The target was a DUF3775 domain-containing protein from Acetobacteraceae.

Target sequence: MLNELDVLEARHIADLALDARKVRDRLLEKVREADLGEPKPIRGEHNPAANVELTDVLASEPEFVALNQAIARLPRDMREKIWLVMRVGFGDLGISDWDSAVNAASALTDDDLAVNLAGDPDLHDHLRKGLYALGAAVPPDNAG

Starting minibinder: NKKKRKKYILRVLKRNIKYVFRQIKKIEKKYRKIRKKGGFLSKEQYVGYMRQVDKYQSLALQLAIQFIKILAQ

In silico complex, binder last:
């Protein structure tokens, strides 16, 4: 399933994903902490978010750039393995289904792989849980 | 005045961020229902789920960055 290099790179991706998540959490906390005073009730007014096509703006933050670049530099076969590790950690894939899922991973487009990996806000958690479940966790980490 | 306009824009952005997170929760609930009925997600369902989550997460963070920019003005 995973060789030593696969585990090291998956851990590196998980560490970069944690850094990106910390930036995401800090940005949202600043929004939540901002004191705008008491809101007035405004009946009948609504402003649903309409800018659903603005998916690349976060690419300018260094931590997100680093994560995306690290994923893109990996060999294709390694990106497929890391995608499977993520699914194990998510709980969507059982270890016994790994071999059957390899063909599914090979069938993904490069774009699907990139979005699925970099777009998972919990990628750090899913990779670390997946590595633990596969018996590949490094003992010096946490009790996670 | 300029101060009242700034606060109005910031309130709209914050409301839009909350709306986006509500959409993410709806997507998660939809996919949790599928898992309960059929066990694990298919490859197509999993890929689709992650694309939708990525789309809305990215939008929420774009709005948050815009919010912070305006707040600092």
């Amino acid at each position: 399933m995973l060789n030593e290099l696969d585990v090291l790179e998956a851990r590196h991706i998980a560490d970069l994903a944690l850094d990106a998540r910390k930036v995401r959490d800090r940005l949202l906390e600043k929004v939540r902490e901002a004191d705008l005073g008491e809101p007035k009730p405004i009946r009948g007014e609504h402003n649903p978010a309409a800018n659903v096509e603005l998916t690349d703006v976060l690419a300018s933050e260094p931590e997100f750039v680093a994560l995306n670049q690290a994923i893109a530099r990996l060999p294709r076969d390694m990106r497929e393995k890391i995608w499977l590790v993520m699914r194990v950690g998510f709980g969507d894939l059982g270890i016994s289904d790994w071999d059957s899922a390899v063909n599914a991973a090979s069938a993904l487009t490069d774009d699907d792989l990139a979005v699925n990996l970099a777009g998972d806000p919990d990628l750090h958690d899913h990779l670390r849980k997946g590595l633990y479940a596969l018996g590949a966790a490094v003992p010096p980490d946490n009790a996670g | 005045n300029k101060k009242k306009r700034k606060k109005y824009i910031l309130r709209v952005l914050k409301r839009n961020i909350k709306y986006v997170f509500r959409q993410i929760k709806k997507i998660e609930k939809k996919y949790r229902k599928i898992r309960k009925k059929g066990g694990f997600l298919s490859k197509e369902q999993y890929v689709g789920y992650m694309r939708q989550v990525d789309k809305y997460q990215s939008l929420a963070l774009q709005l948050a960055i815009q919010f912070i920019k305006i707040l600092a003005q």

All structures and changes in binding described here were computed predictions, and none was checked by measurement.

## Step 1: V12A, R35M, M50R

With V12A, R35M and M50R, the design ranked higher than the start and became the running best. In binder helix 2, R50 kept methionine's contacts with target N116 and D120 and added a salt bridge to D120. In helix 1, M35 traded a hydrogen bond to the target's G91 backbone for packing against F90 and D92, while A12 gained contact with target P48. The new charge pair plausibly helped, though no swap was tested alone.

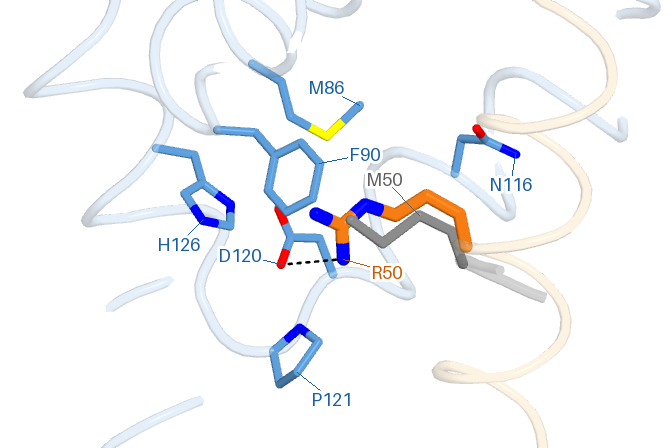
M50R, with the old side chain gray, the new one orange, and target residues including N116 and D120 blue. The close-ups each come from a single predicted structure, whose polar contacts are dashed; the description keeps to bonds found in a majority of the models.

## Step 2: V47A

V47A ranked far lower than the running best and was dropped. The valine, in helix 2, had only brushed target W83, L108, D112 and N116, yet the alanine variant could not be placed reliably on the target. Such light contacts did not explain so large a fall.

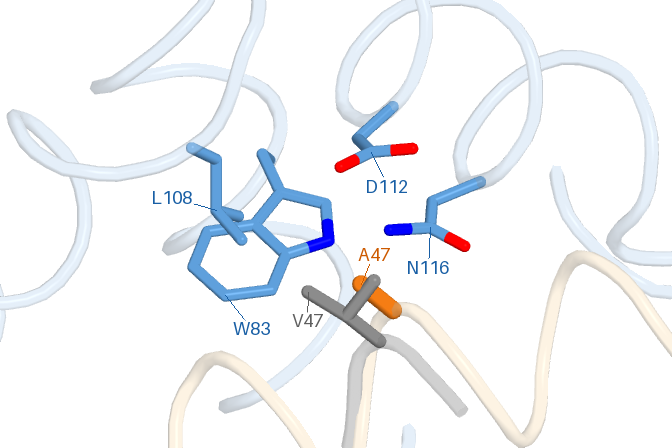
V47A beside target W83, L108, D112 and N116.

## Step 3: K14E

The helix 1 swap K14E ranked lower and was not kept. Lysine had rested against target V31 and R32 and hydrogen-bonded to their backbone. Glutamate cannot donate such bonds and sat near the target's acidic D35, so both lost bonding and repulsion probably counted against it.

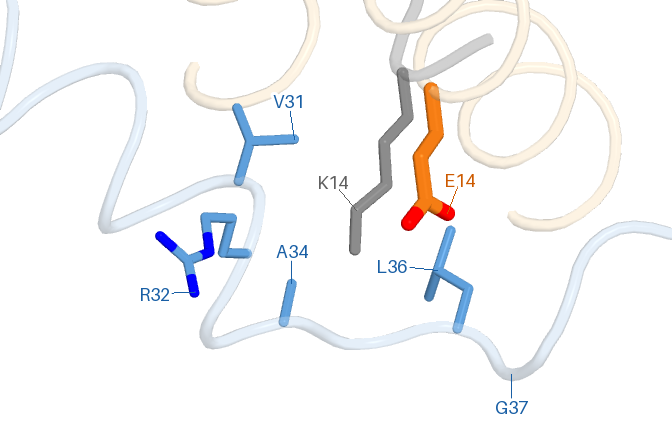
K14E with target V31, R32, A34 and L36.

## Step 4: R50D

R50D ranked far lower, so arginine stayed. It had met target N116 and formed a salt bridge with D120, whereas the aspartate variant gave no trustworthy model of the complex. A short acidic side chain facing another acid was the likely problem.

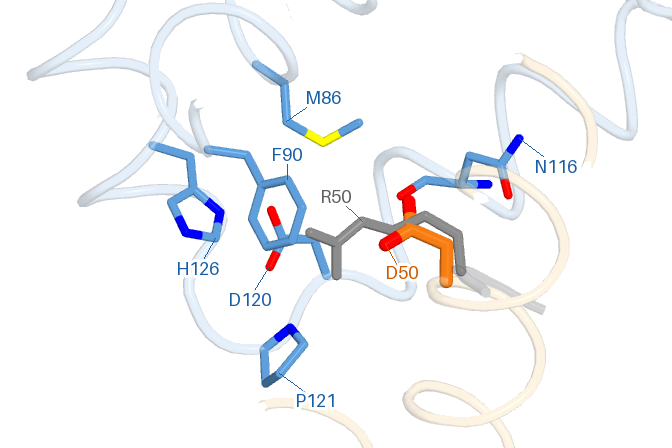
R50D among target M86, N116, D120 and H126.

## Step 5: R15K, F21N, A64S

Together, R15K, F21N and A64S ranked far lower and were discarded. Binder F21 had lain against target R24 and L28, but the smaller, polar asparagine only grazed L28. S64 put a hydroxyl beside the target's nonpolar L27, L28 and V31, and K15 lost a faint contact with target P48. Elsewhere, the losses included binder L41's backbone bond to target D92. Adding polarity over a hydrophobic patch may have been the main cost.

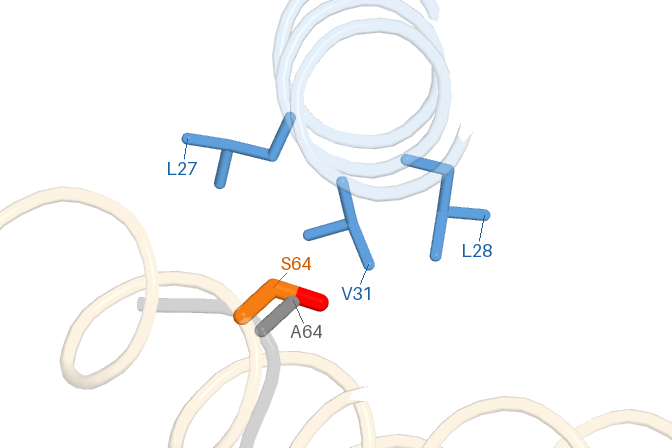
A64S facing target L27, L28 and V31.

## Step 6: F40A

F40A, in the loop between the binder's helices, ranked higher and was carried forward. Phenylalanine had leaned on target D92, L93 and D97, while alanine instead made a backbone-to-backbone hydrogen bond with D92. Removing the ring from this largely acidic spot probably let the main chains pair.

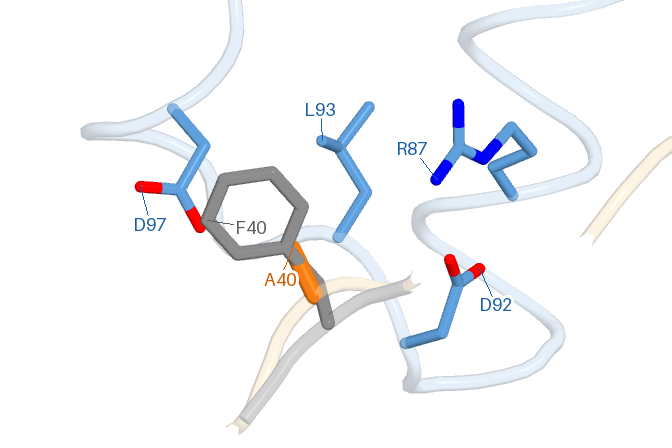
F40A with target R87, D92, L93 and D97.

## Step 7: K7T, L41T, R50L

The combination of K7T, L41T and R50L ranked lower, leaving the running best unchanged. L50 touched target M86, N116 and D120 but could not form the salt bridge. T41 hydrogen-bonded to target D92, but the loop's earlier backbone bonds to R87 and D92 were gone. Binder position 7 remained marginal. New contacts from binder Y31 and R32 to target F90 apparently did not compensate.

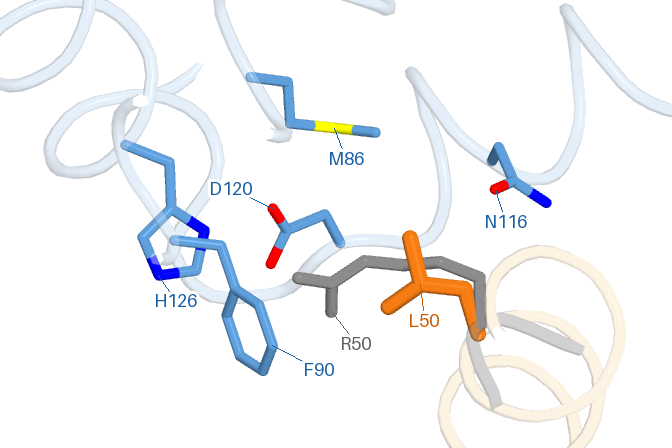
R50L near target M86, N116 and D120.

## Step 8: D54A, Q57D, L71Y

D54A, Q57D and L71Y, all in helix 2, ranked higher and gave a new running best. D57 kept glutamine's contact with target P121 and added a salt bridge to R24. Where leucine had just reached target A34, Y71 covered A34 and L36 and hydrogen-bonded to the D35 backbone. A54 stayed against target G119 but lost V115, and it removed a negative charge facing an acidic target. Any of these could have contributed.

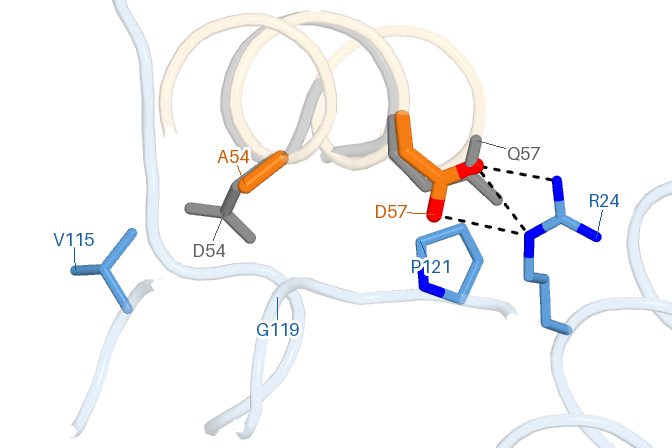
Q57D and D54A with target R24, V115, G119 and P121.

## Step 9: Y49M, L63Y, Q66E

Y49M, L63Y and Q66E ranked about level with the running best and were not adopted. M49 met target F90 as tyrosine had. Binder positions 63 and 66, previously little involved, now both reached target L54. Other contacts disappeared, including binder K14's bond to the target's V31 backbone, so gains and losses may have cancelled.

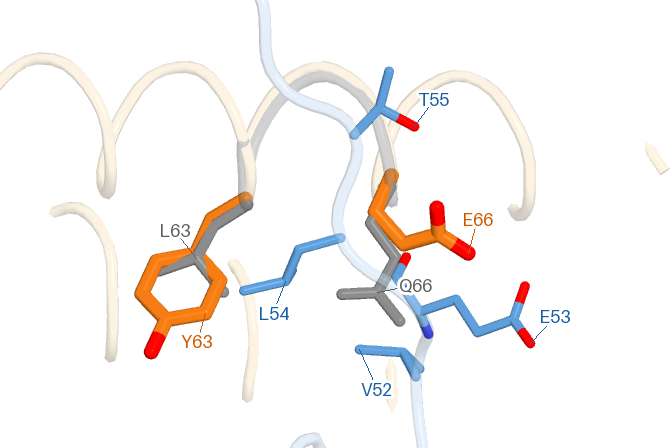
Q66E and L63Y along target V52, E53, L54 and T55.

## Step 10: L61I, I65E, I68V

The rank hardly moved with L61I, I65E and I68V, and none was kept. I61 held target R24 and exchanged L28 for F64, while V68 preserved the contacts with target L27 and K30. E65 gave up target L27 and came near the like-charged E61. The contacts did not explain why that was tolerated.

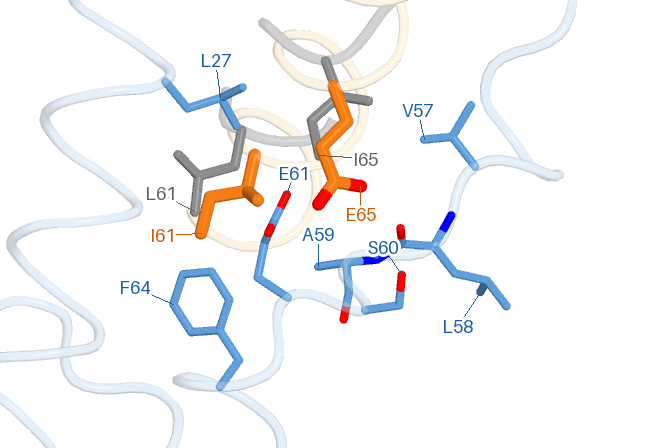
L61I and I65E with target L27, L58, E61 and F64.

## Step 11: A54R, D57F, Y71F

A design carrying A54R, D57F and Y71F ranked far lower and was set aside. The phenylalanines preserved the packing, but F57 lost the salt bridge to target R24, and F71 lacked the hydroxyl to bond with the target's D35 backbone. The binder loop also lost its backbone bonds to target D92. These losses seemingly outweighed a new salt bridge from R54 to target D56.

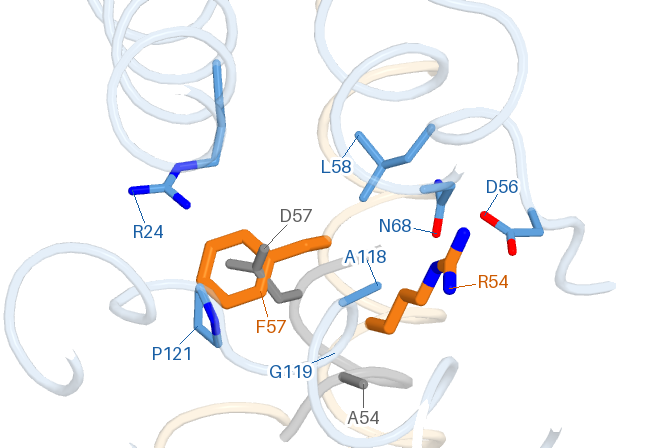
A54R and D57F among target R24, D56, G119 and P121.

## Step 12: K3E

K3E ranked about the same and was not retained. Neither side chain made lasting contact with the target from the start of helix 1, which probably explains why reversing the charge mattered little.

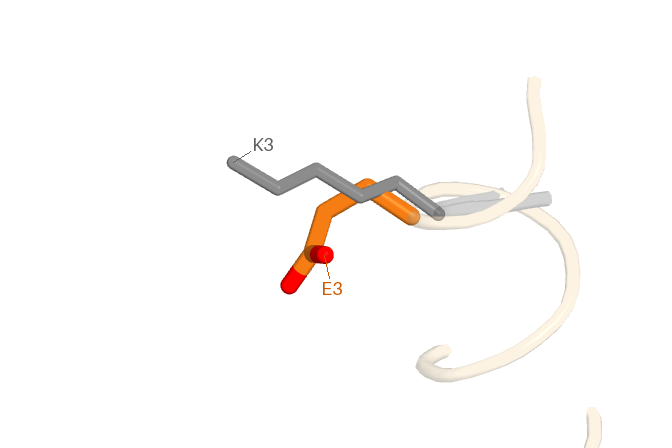
K3E, with no target residue near enough to be drawn.

## Step 13: N16G, K18E, Y71L

N16G, K18E and Y71L left the rank essentially unchanged, and the running best stood. G16 only skimmed target N47 and P48, where asparagine had rested on P48, and E18 made a faint new contact with target P41. L71 lost tyrosine's contact with target L36 and its bond to D35. This suggested that the tyrosine was not essential, although the accompanying swaps could have masked a cost.

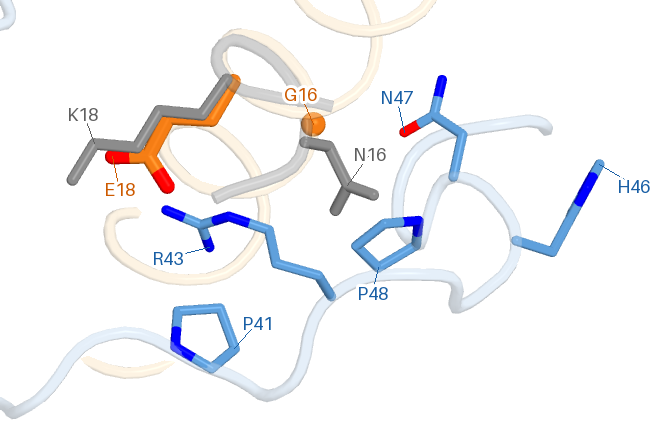
N16G and K18E near target P41, N47 and P48.

## Step 14: V47A

Made on the updated running best, V47A ranked about level and was not kept. Valine had sat against target D112, while alanine made a backbone hydrogen bond to N116. The binder had acquired F40A, D54A, Q57D and L71Y since the steep fall in step 2, so a better-anchored interface may have absorbed the change.

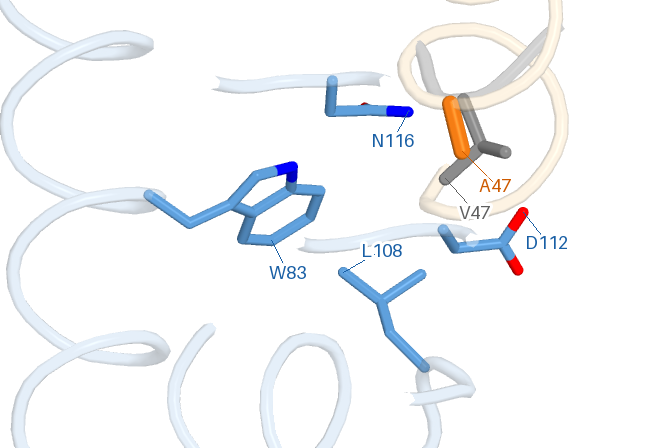
V47A surrounded by target W83, L108, D112 and N116.

## Step 15: L10R, F21L, L41F

L10R, F21L and L41F ranked lower and were dropped. R10 lost leucine's nonpolar contact with target L36, and nearby binder R11 and K14 lost bonds to the target backbone at L36 and V31. L21 still met target L28. F41 gained target F90 and kept its backbone bond to R87, but not to D92. Loosening at either helix 1 or the loop could account for the result.

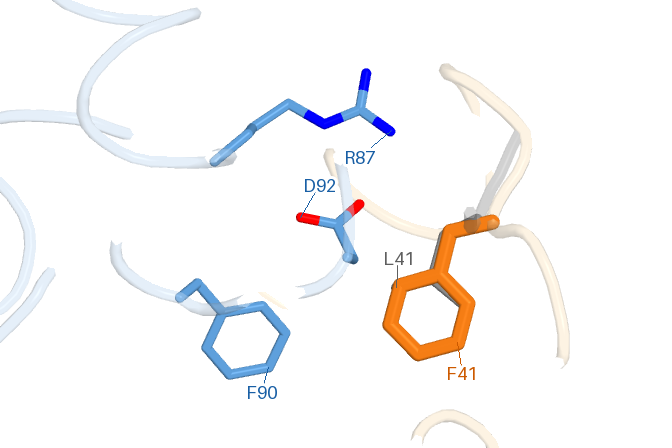
L41F against target R87, F90 and D92.

## Step 16: A40G

A40G ranked on a par with the running best, which kept its alanine. Glycine was only lightly in touch with target D92, and the backbone bonds to that residue from binder positions 40 and 41 vanished. Those bonds therefore seemed dispensable here, and the gain in step 6 may have owed more to removing bulk.

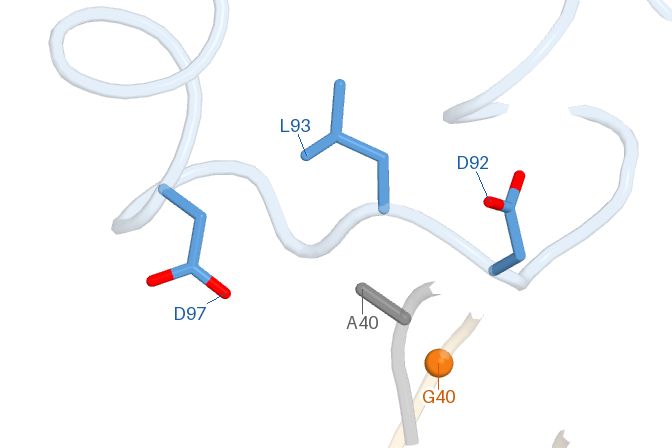
A40G beside target D92, L93 and D97.

## Step 17: D57N, L59P, F67L

With D57N, L59P and F67L, the design ranked far lower and was discarded. Neutral N57 lost the salt bridge to target R24, and L67 held target V31 but no longer A34 or L36. P59 met target L54 instead of A49 and V52, and proline may have distorted the middle of helix 2. The binder loop's bonds to target D92 also went. The effects of these swaps could not be separated.

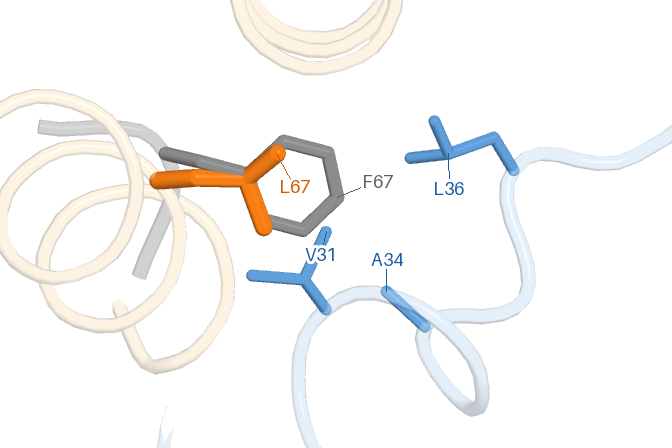
F67L with target V31, A34 and L36.

## Step 18: A12E, S58G, F67H

A12E, S58G and F67H made no clear difference to the rank and were not adopted. Binder position 12 had no stable target contact before or after, and G58 lost only glancing ones. Like leucine in step 17, H67 kept target V31 alone, hinting that the earlier fall came more from D57N or L59P.

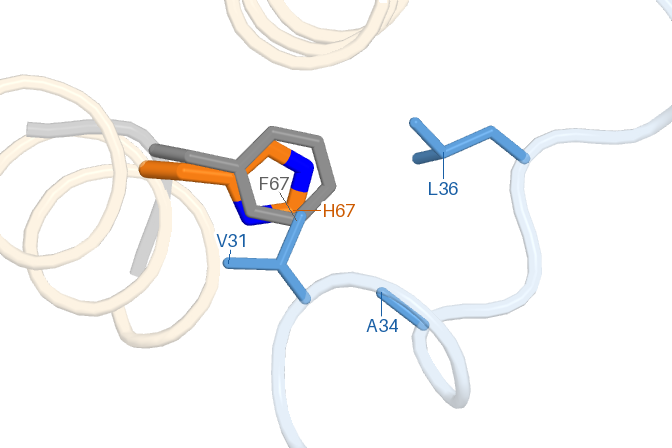
F67H facing target V31, A34 and L36.

## The overall best design

The design from step 8 was the overall best and ranked far higher than the start, with a confidently predicted interface. It carried V12A, R35M, F40A, M50R, D54A, Q57D and L71Y.

Final sequence: NKKKRKKYILRALKRNIKYVFRQIKKIEKKYRKIMKKGGALSKEQYVGYRRQVAKYDSLALQLAIQFIKIYAQ

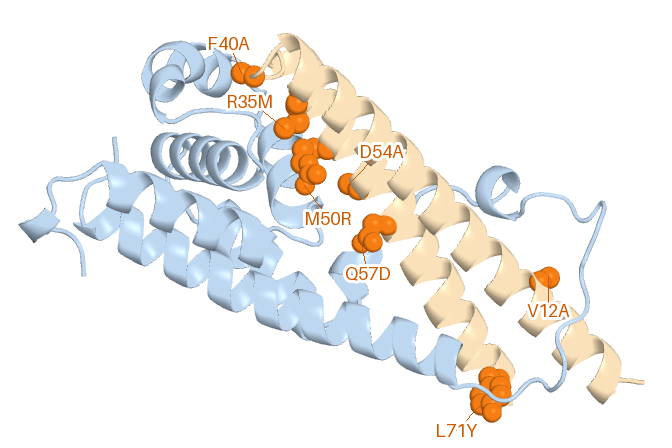
The whole final complex, with the target pale blue, the binder pale orange and side chains that differ from the start as orange spheres.

## What the predictions favored

The predictions favored charges matched to their local partners: arginine at binder position 50 facing target D120, and aspartate at 57 facing target R24. Every design that gave up either ranked lower, although position 57 was never changed alone. Binder position 14 favored lysine, which can donate hydrogen bonds to the target backbone, and loop position 40 favored a small residue.

Nonpolar side chains appeared to suit binder positions 10, 21, 41 and 64, near target L36, L28, D92 and L27 respectively, though that evidence came from combined swaps. Binder Y46, against target W83, M86 and F90, and binder R51, paired with target D111 and D112, also carried the modelled interface but were never varied.

The predictions argued against acids at binder positions 14 and 50, a bulky ring at 40 and, less certainly, polar residues at 21 and 64 or proline within helix 2. Valine was the safer choice at 47, since alanine was tolerated only after the rest of the design had improved.